Binder substitutions against a gammaproteobacterial exonuclease

The binder, a helical protein of 71 residues, covers a patch of an exonuclease from Gammaproteobacteria where a loop bearing leucine, histidine and phenylalanine lies beside a helical surface of charged and nonpolar side chains.

Target sequence: MNNRGIDIIDIEASGLHFDSYPIEIAVLVNGLPHVWLIKPESSWTHWCDKAETLHGISRSKLIKQGVSASIVVDELTDVLSDTPGVIYSDADRWDEDWLSILFFTSGKQPPVKVLSIFELMSEDQKCMFITVKNDLCSNGSYQQHRALDDVKMINEAFLKSTT

Starting binder: QPSRRLSPREQRRLLRHLDIAFDEYAREHPGSPNYPAVRRLYRLSVAAVRQGDRDAFVRHYEAMYAYIMAD

Computed backbone of the complex, before any changes:
């Protein structure tokens, strides 16, 4: 969809441990941002204090304010129906894994394929994207390691690098 | 009593996780003095997963993760 912009996903997790799970997910689909804080499933018990330092989300906040995984799956499925069956990420293998873990809570597979945003860029554009993204991180425009801010930052960096 | 063995689904998931984690580490820290230890523990973790050996996997992975988090 050339005129709709790029559809983007970003997922924050409890950590990068083998028992880690998704805690926050954001998507930009057809130019509209969506975000969910995910209430941990009872079996999702891993927690990394270092990861919390980065994203700033406590486990108690997830339990108190998070949306149950089944509701997130249902709402996210509806939003993703507006995609052409693909969504882009700057950490596509991690985000694909997190998305699969989330959808498995409802016995489902994700309705989209997660692709690398770097596949849409030449080598020069990748270099520019990394530079712009680093500048956006360092200048305080976005709160790093928060899914909605990360999606917006990725979109801005992509637009600046490809246009 | 011995720990429950890893199911085929758990094995596929853990192998994918290990590959992502090590590929990212190798890209970000190729010159780290910890690199040989991380690579060795990655290989031991993979072998444990392929054997379905949950306890061995956890031991090797926790050691690997500690090195990665120290970098």
């Amino acid at each position: 969809m050339n005129n709709r912009g790029i559809d983007i996903i970003d997922i924050e997790a409890s950590g990068l441990h083998f028992d880690s799970y998704p805690i926050e997910i954001a998507v930009l689909v057809n130019g509209l941002p969506h975000v969910w804080l995910i209430k941990p499933e009872s079996s999702w018990t891993h927690w990394c204090d270092k990861a919390e330092t980065l994203h700033g989300i406590s486990r108690s906040k997830l339990i108190k304010q998070g949306v149950s995984a089944s509701i997130v799956v249902d709402e996210l499925t509806d939003v993703l129906s507006d995609t052409p069956g693909v969504i882009y990420s700057d950490a596509d293998r991690w985000d694909e894994d997190w998305l699969s873990i989330l959808f498995f809570t409802s016995g489902k597979q994700p309705p989209v394929k997660v692709l690398s945003i770097f596949e849409l860029m030449s080598e020069d554009q990748k270099c520019m994207f990394i530079t712009v993204k680093n500048d956006l991180c360092s200048n305080g425009s976005y709160q790093q390691h928060r899914a909605l801010d990360d999606v917006k930052m990725i979109n801005e960096a992509f637009l600046k690098s490809t246009t | 009593q011995p720990s429950r063995r890893l199911s085929p689904r758990e094995q596929r998931r853990l192998l994918r996780h290990l590959d992502i984690a090590f590929d990212e580490y190798a890209r970000e820290h190729p010159g780290s003095p910890n690199y040989p230890a991380v690579r060795r523990l990655y290989r031991l973790s993979v072998a444990a997963v392929r054997q379905g050996d949950r306890d061995a996997f956890v031991r090797h992975y926790e050691a690997m993760y500690a090195y990665i988090m120290a970098d």

The target's loop presents Leu16, His17 and Phe18, and its helical surface includes Arg93, Trp94, Asp97, Ile101 and Phe104. All structures and binding changes here are computed predictions, not observations. Every substitution is in the binder, and each design is compared with the baseline, the best design so far.

1. With methionine in place of Tyr61, which hydrogen-bonds to the target's Leu16 backbone and rests against its His17 and Phe18, is weaker binding predicted? Yes, binding is predicted to weaken. The pose is uncertain, but methionine lacks both the ring and the hydroxyl, which probably matters.

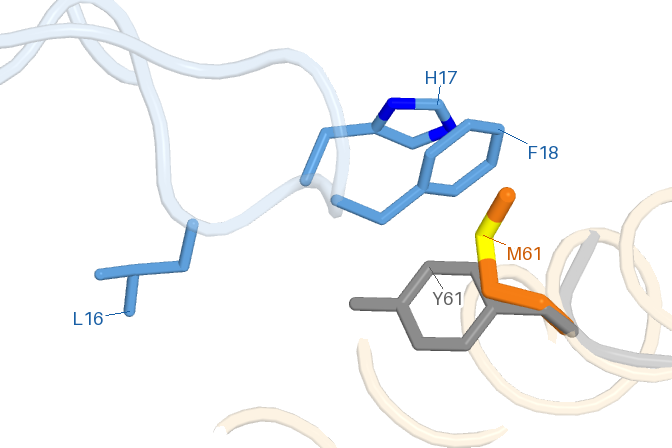
Methionine (orange) in place of Tyr61 (gray), overlaid on the baseline pose, with target Leu16, His17 and Phe18 (blue). Here and below, any dashes link polar atoms that lie close in one sampled model; the discussion ignores those that don't recur across predictions.

2. Would glutamate in place of Tyr61, against the same loop, make a stronger or a weaker candidate? Much weaker, the prediction says. No reliable pose emerges; a charge may be costly to bury where the ring lay.

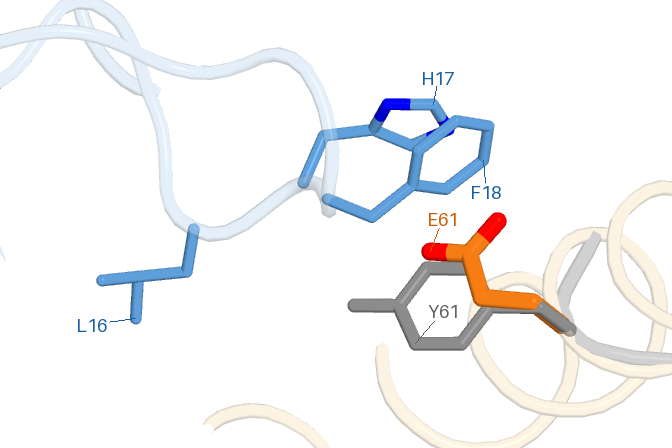
Glutamate in place of Tyr61, overlaid on the baseline pose, with target Leu16, His17 and Phe18.

3. The binder's His17 hydrogen-bonds to the target's Leu16 backbone and touches its Phe18 and Trp94. With alanine in place of this histidine, does the binder hold on as well? No, its predicted hold is far weaker. Its placement is unclear, but a methyl group presumably cannot bridge loop and helix.

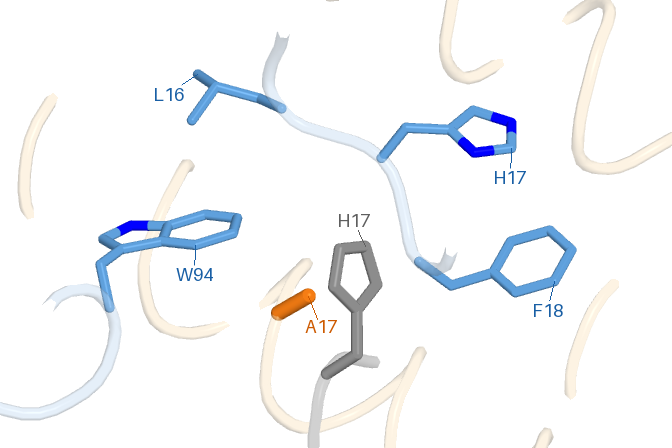
Alanine in place of binder His17, with target Leu16, His17, Phe18 and Trp94.

4. Is binding enhanced by tyrosine in place of Arg16, which forms a salt bridge with target Asp97, plus asparagine in place of Tyr65, which contacts target Leu16 and His17? No, predicted binding is greatly diminished. The pose is unresolved, and losing either the charge or the ring could be responsible.

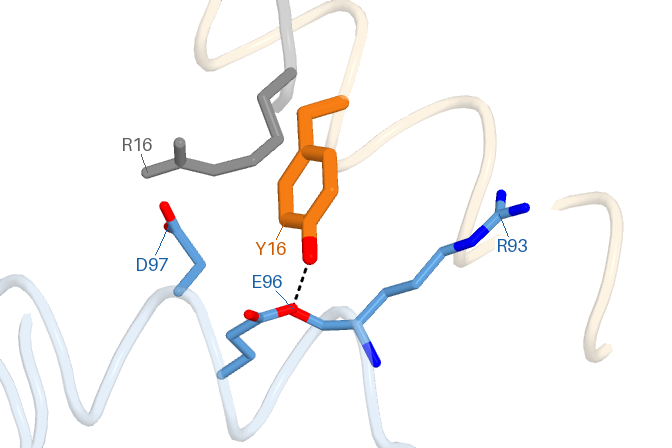
Tyrosine in place of Arg16, with target Arg93, Glu96 and Asp97.

5. Is binding better with valine in place of Tyr65, the ring against target Leu16 and His17, or not? It is predicted to be worse. The new contacts are uncertain, though valine may be too short to cover the loop.

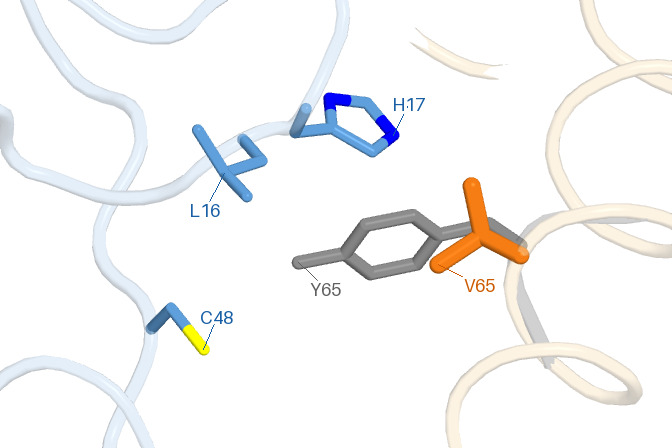
Valine in place of Tyr65, overlaid on the baseline pose, with target Leu16, His17 and Cys48.

6. Is weaker binding expected with phenylalanine in place of Arg13, which pairs with target Asp97 and hydrogen-bonds to the target's Phe18 backbone? Yes, far weaker binding is predicted. No dependable structure results, but phenylalanine can make neither polar interaction, a likely cause.

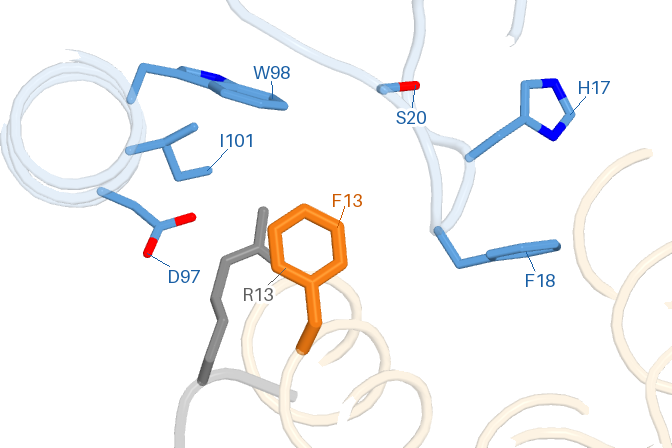
Phenylalanine in place of Arg13, with target residues including Phe18, Asp97 and Ile101.

7. Would valine in place of Tyr61, which lies along the target's loop, give a stronger or a weaker candidate? Weaker, by prediction. The geometry is in doubt, but a small branched side chain probably leaves the tyrosine's space unfilled.

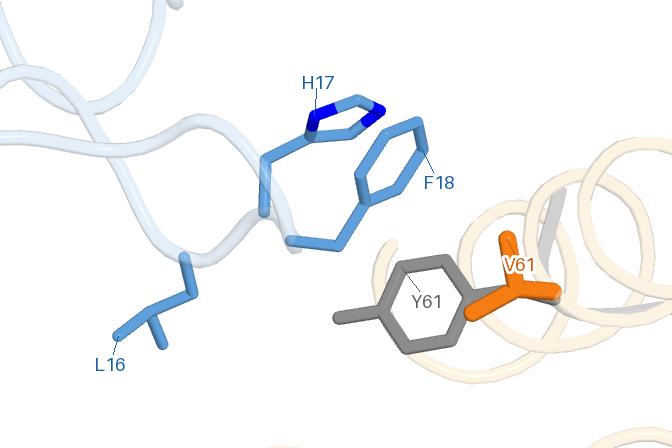
Valine in place of Tyr61, with target Leu16, His17 and Phe18.

8. With glutamate in place of Phe57, which leans on target Phe18, does the binder still hold on as well? No, it is expected to hold less well. It cannot be placed with confidence; a carboxylate is presumably a poor partner for that nonpolar ring.

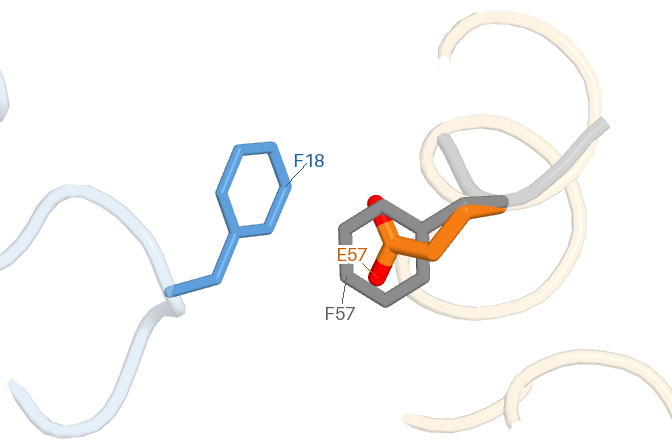
Glutamate in place of Phe57, overlaid on the baseline pose, with target Phe18.

9. Is binding enhanced by leucine in place of Tyr61, on the target's loop, plus asparagine in place of Glu62, which touches and hydrogen-bonds to target His17? No, computed binding is diminished. Both substitutions may disturb loop contacts, but the pose is unsettled and their effects cannot be separated.

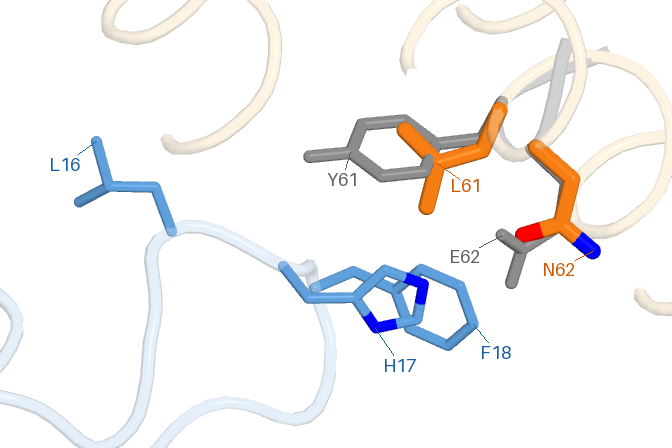
Leucine and asparagine in place of Tyr61 and Glu62, overlaid on the baseline pose, with target Leu16, His17 and Phe18.

10. The binder's Leu14 and Phe57 both touch target Phe18. Is binding better with phenylalanine in place of Leu14 and histidine in place of Phe57? No, it is modelled as worse, with no clear pose. Extra bulk at one position or polarity at the other might spoil the fit.

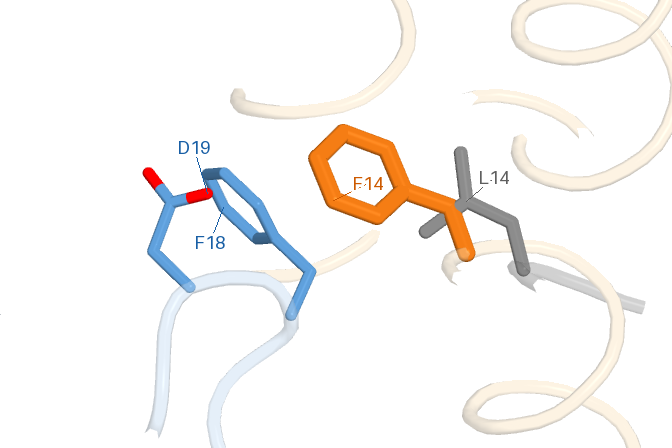
Phenylalanine in place of Leu14, with target Phe18 and Asp19.

11. With histidine in place of Tyr61, whose contacts span the target's loop, is the design expected to bind less well than the baseline? Yes, a loss is predicted. The arrangement is uncertain; histidine offers a ring and hydrogen bonding, but perhaps too little reach.

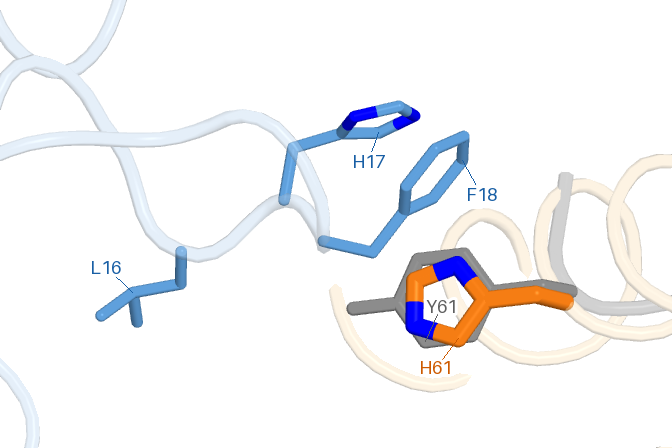
Histidine in place of Tyr61, with target Leu16, His17 and Phe18.

12. Would tyrosine in place of Arg54, which has no lasting target contact, make a stronger or a weaker candidate? Much stronger, the prediction says, and this becomes the baseline. Tyr54 only grazes target Phe18. The binder's His17 now meets the target's His17, and binder Tyr61 shifts its hydrogen bond from the backbone of target Leu16 to that of Phe18. The loop may sit better, since the faint new contact hardly explains so large a gain.

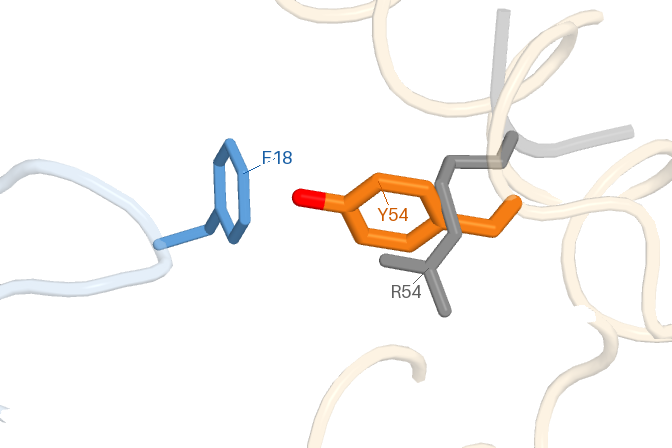
Tyrosine in place of Arg54, with target Phe18.

13. With threonine in place of Tyr65, now resting on target His17, does the binder hold on as well? No, its predicted hold is much weaker. The pose is doubtful, but threonine, like valine, probably cannot replace a broad ring.

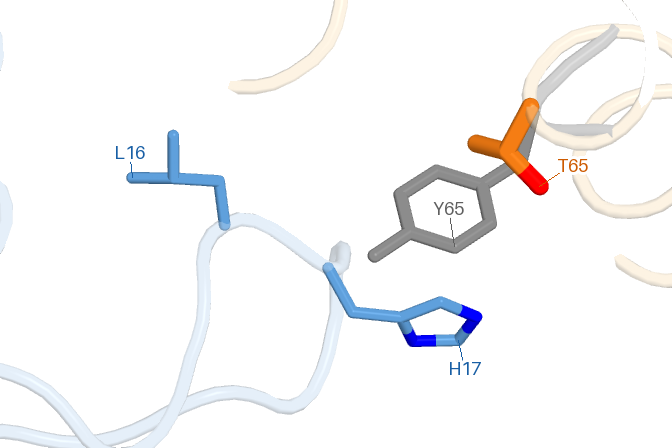
Threonine in place of Tyr65, overlaid on the baseline pose, with target Leu16 and His17.

14. Is binding enhanced by leucine in place of Ala63, which makes no consistent target contact? No, predicted binding is essentially unaltered, and the baseline stays. Leucine does not engage the target either, which likely explains the indifference.

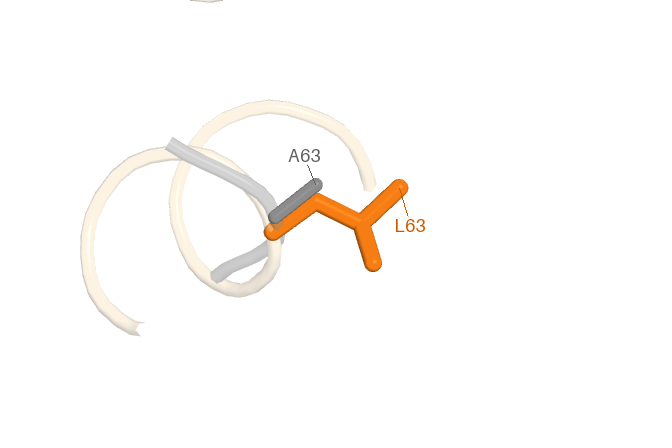
Leucine in place of Ala63, with no target residue near enough to draw.

15. Is binding better with glutamate in place of Arg9, which lies against target Phe104, or not? It is computed to be about the same, so arginine stays. Glutamate gives up that contact, suggesting it contributes little.

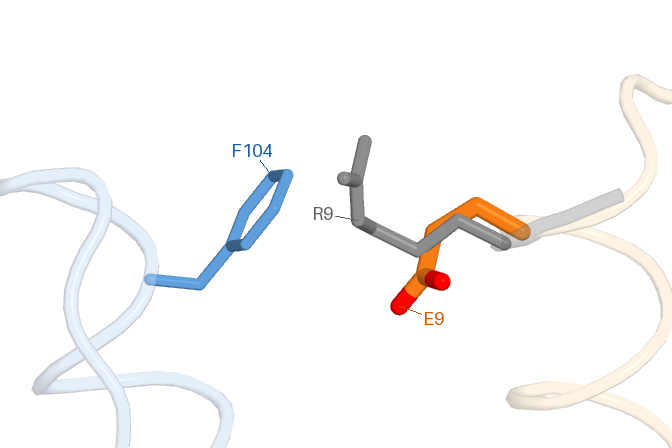
Glutamate in place of Arg9, with target Phe104.

16. Is weaker binding expected with alanine in place of Glu62, which hydrogen-bonds to target His17? Yes, much weaker binding is predicted. No trustworthy pose is available, but losing that hydrogen bond is a plausible cause.

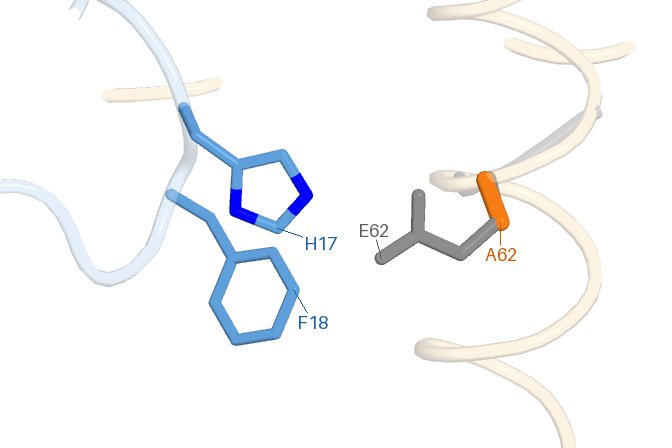
Alanine in place of Glu62, overlaid on the baseline pose, with target His17 and Phe18.

17. Would aspartate in place of Glu24, which hydrogen-bonds to target Trp94, plus alanine in place of Gln51, which has no regular target contact, make a stronger or a weaker candidate? Stronger, by prediction, and both join the baseline. Asp24 merely brushes Trp94 and Ala51 stays off the target, so the contacts explain little and neither can be credited alone.

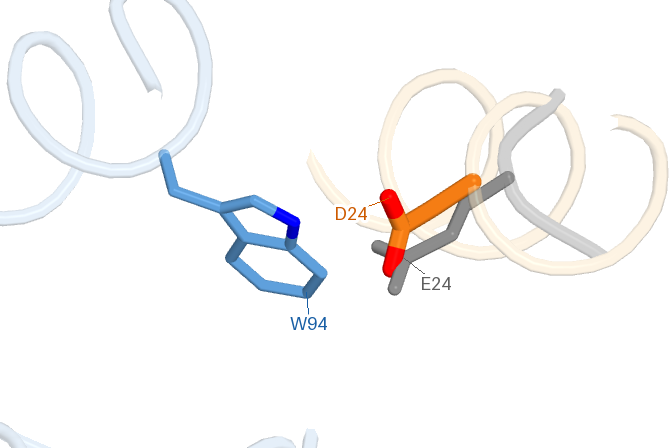
Aspartate in place of Glu24, with target Trp94.

18. With leucine in place of Ala21, which sits against target Trp94, does the binder still hold on as well? Yes, and it is predicted to hold better, so leucine is carried forward. Leu21 keeps that contact, while binder Arg13 gains one with target Ile101. The larger nonpolar side chain probably covers more of the tryptophan.

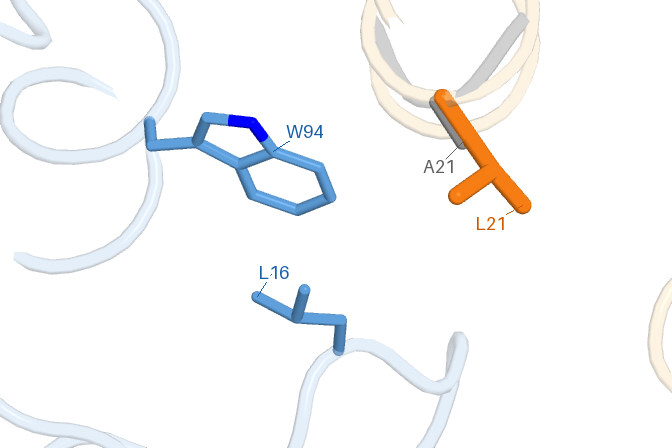
Leucine in place of Ala21, with target Leu16 and Trp94.

19. Is binding enhanced by tryptophan in place of Arg9, which touches target Phe104, plus valine in place of Phe57, which touches target Phe18? No, predicted binding is greatly diminished. Trp9 meets target Ile101 and Phe104, but Val57 loses Phe18. Binder His17 loses a hydrogen bond to the target's Phe18 backbone, while Tyr61 regains one to target Leu16. The earlier losses at position 57 cast suspicion on valine, though tryptophan may contribute.

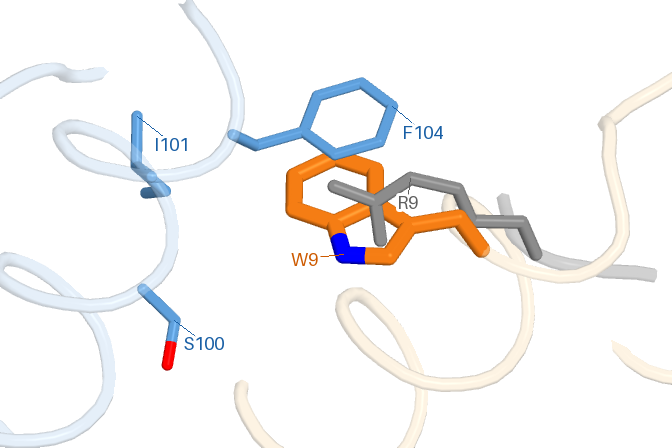
Tryptophan in place of Arg9, with target Ser100, Ile101 and Phe104.

The best overall is design 18, predicted to bind far better than the start. It carries leucine in place of Ala21, aspartate in place of Glu24, alanine in place of Gln51 and tyrosine in place of Arg54.

Final binder: QPSRRLSPREQRRLLRHLDILFDDYAREHPGSPNYPAVRRLYRLSVAAVRAGDYDAFVRHYEAMYAYIMAD

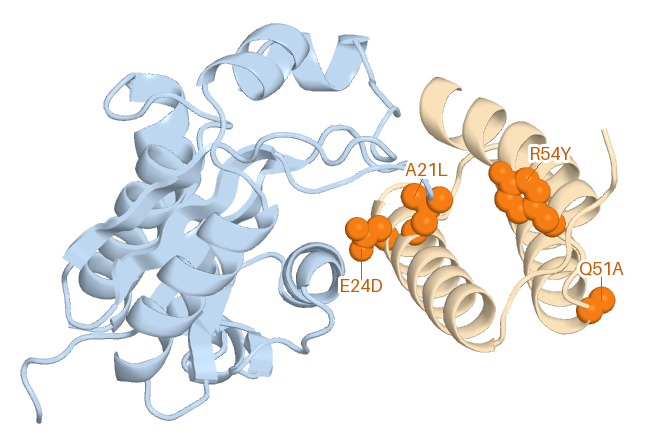
The final complex, with the target pale blue, the binder pale orange and side chains changed from the start as orange spheres.

The predictions favor a binder that surrounds the target's loop with rings and hydrogen bonds. That means Phe57, Tyr61 and Tyr65 for packing, Glu62 to pair with target His17, and the binder's His17 and Arg13 to link the Phe18 backbone with target Trp94 and Asp97, respectively. At the edge of this cluster, tyrosine is strongly preferred to arginine at binder position 54.

Against target Trp94, they favor leucine over alanine at binder position 21, alongside Ile20 and Asp24, which hydrogen-bonds to that tryptophan in the final model. Binder Arg16 and Asp23 form salt bridges with target Asp97 and Arg93, and binder Leu14 and Met69 touch target Phe18 and Lys50, though none of these four is tested alone. Binder positions 9 and 63 appear more forgiving. The substitutions to avoid are those that shrink or add charge to the loop-facing aromatics, or remove the hydrogen-bonding groups at binder positions 13, 17 and 62.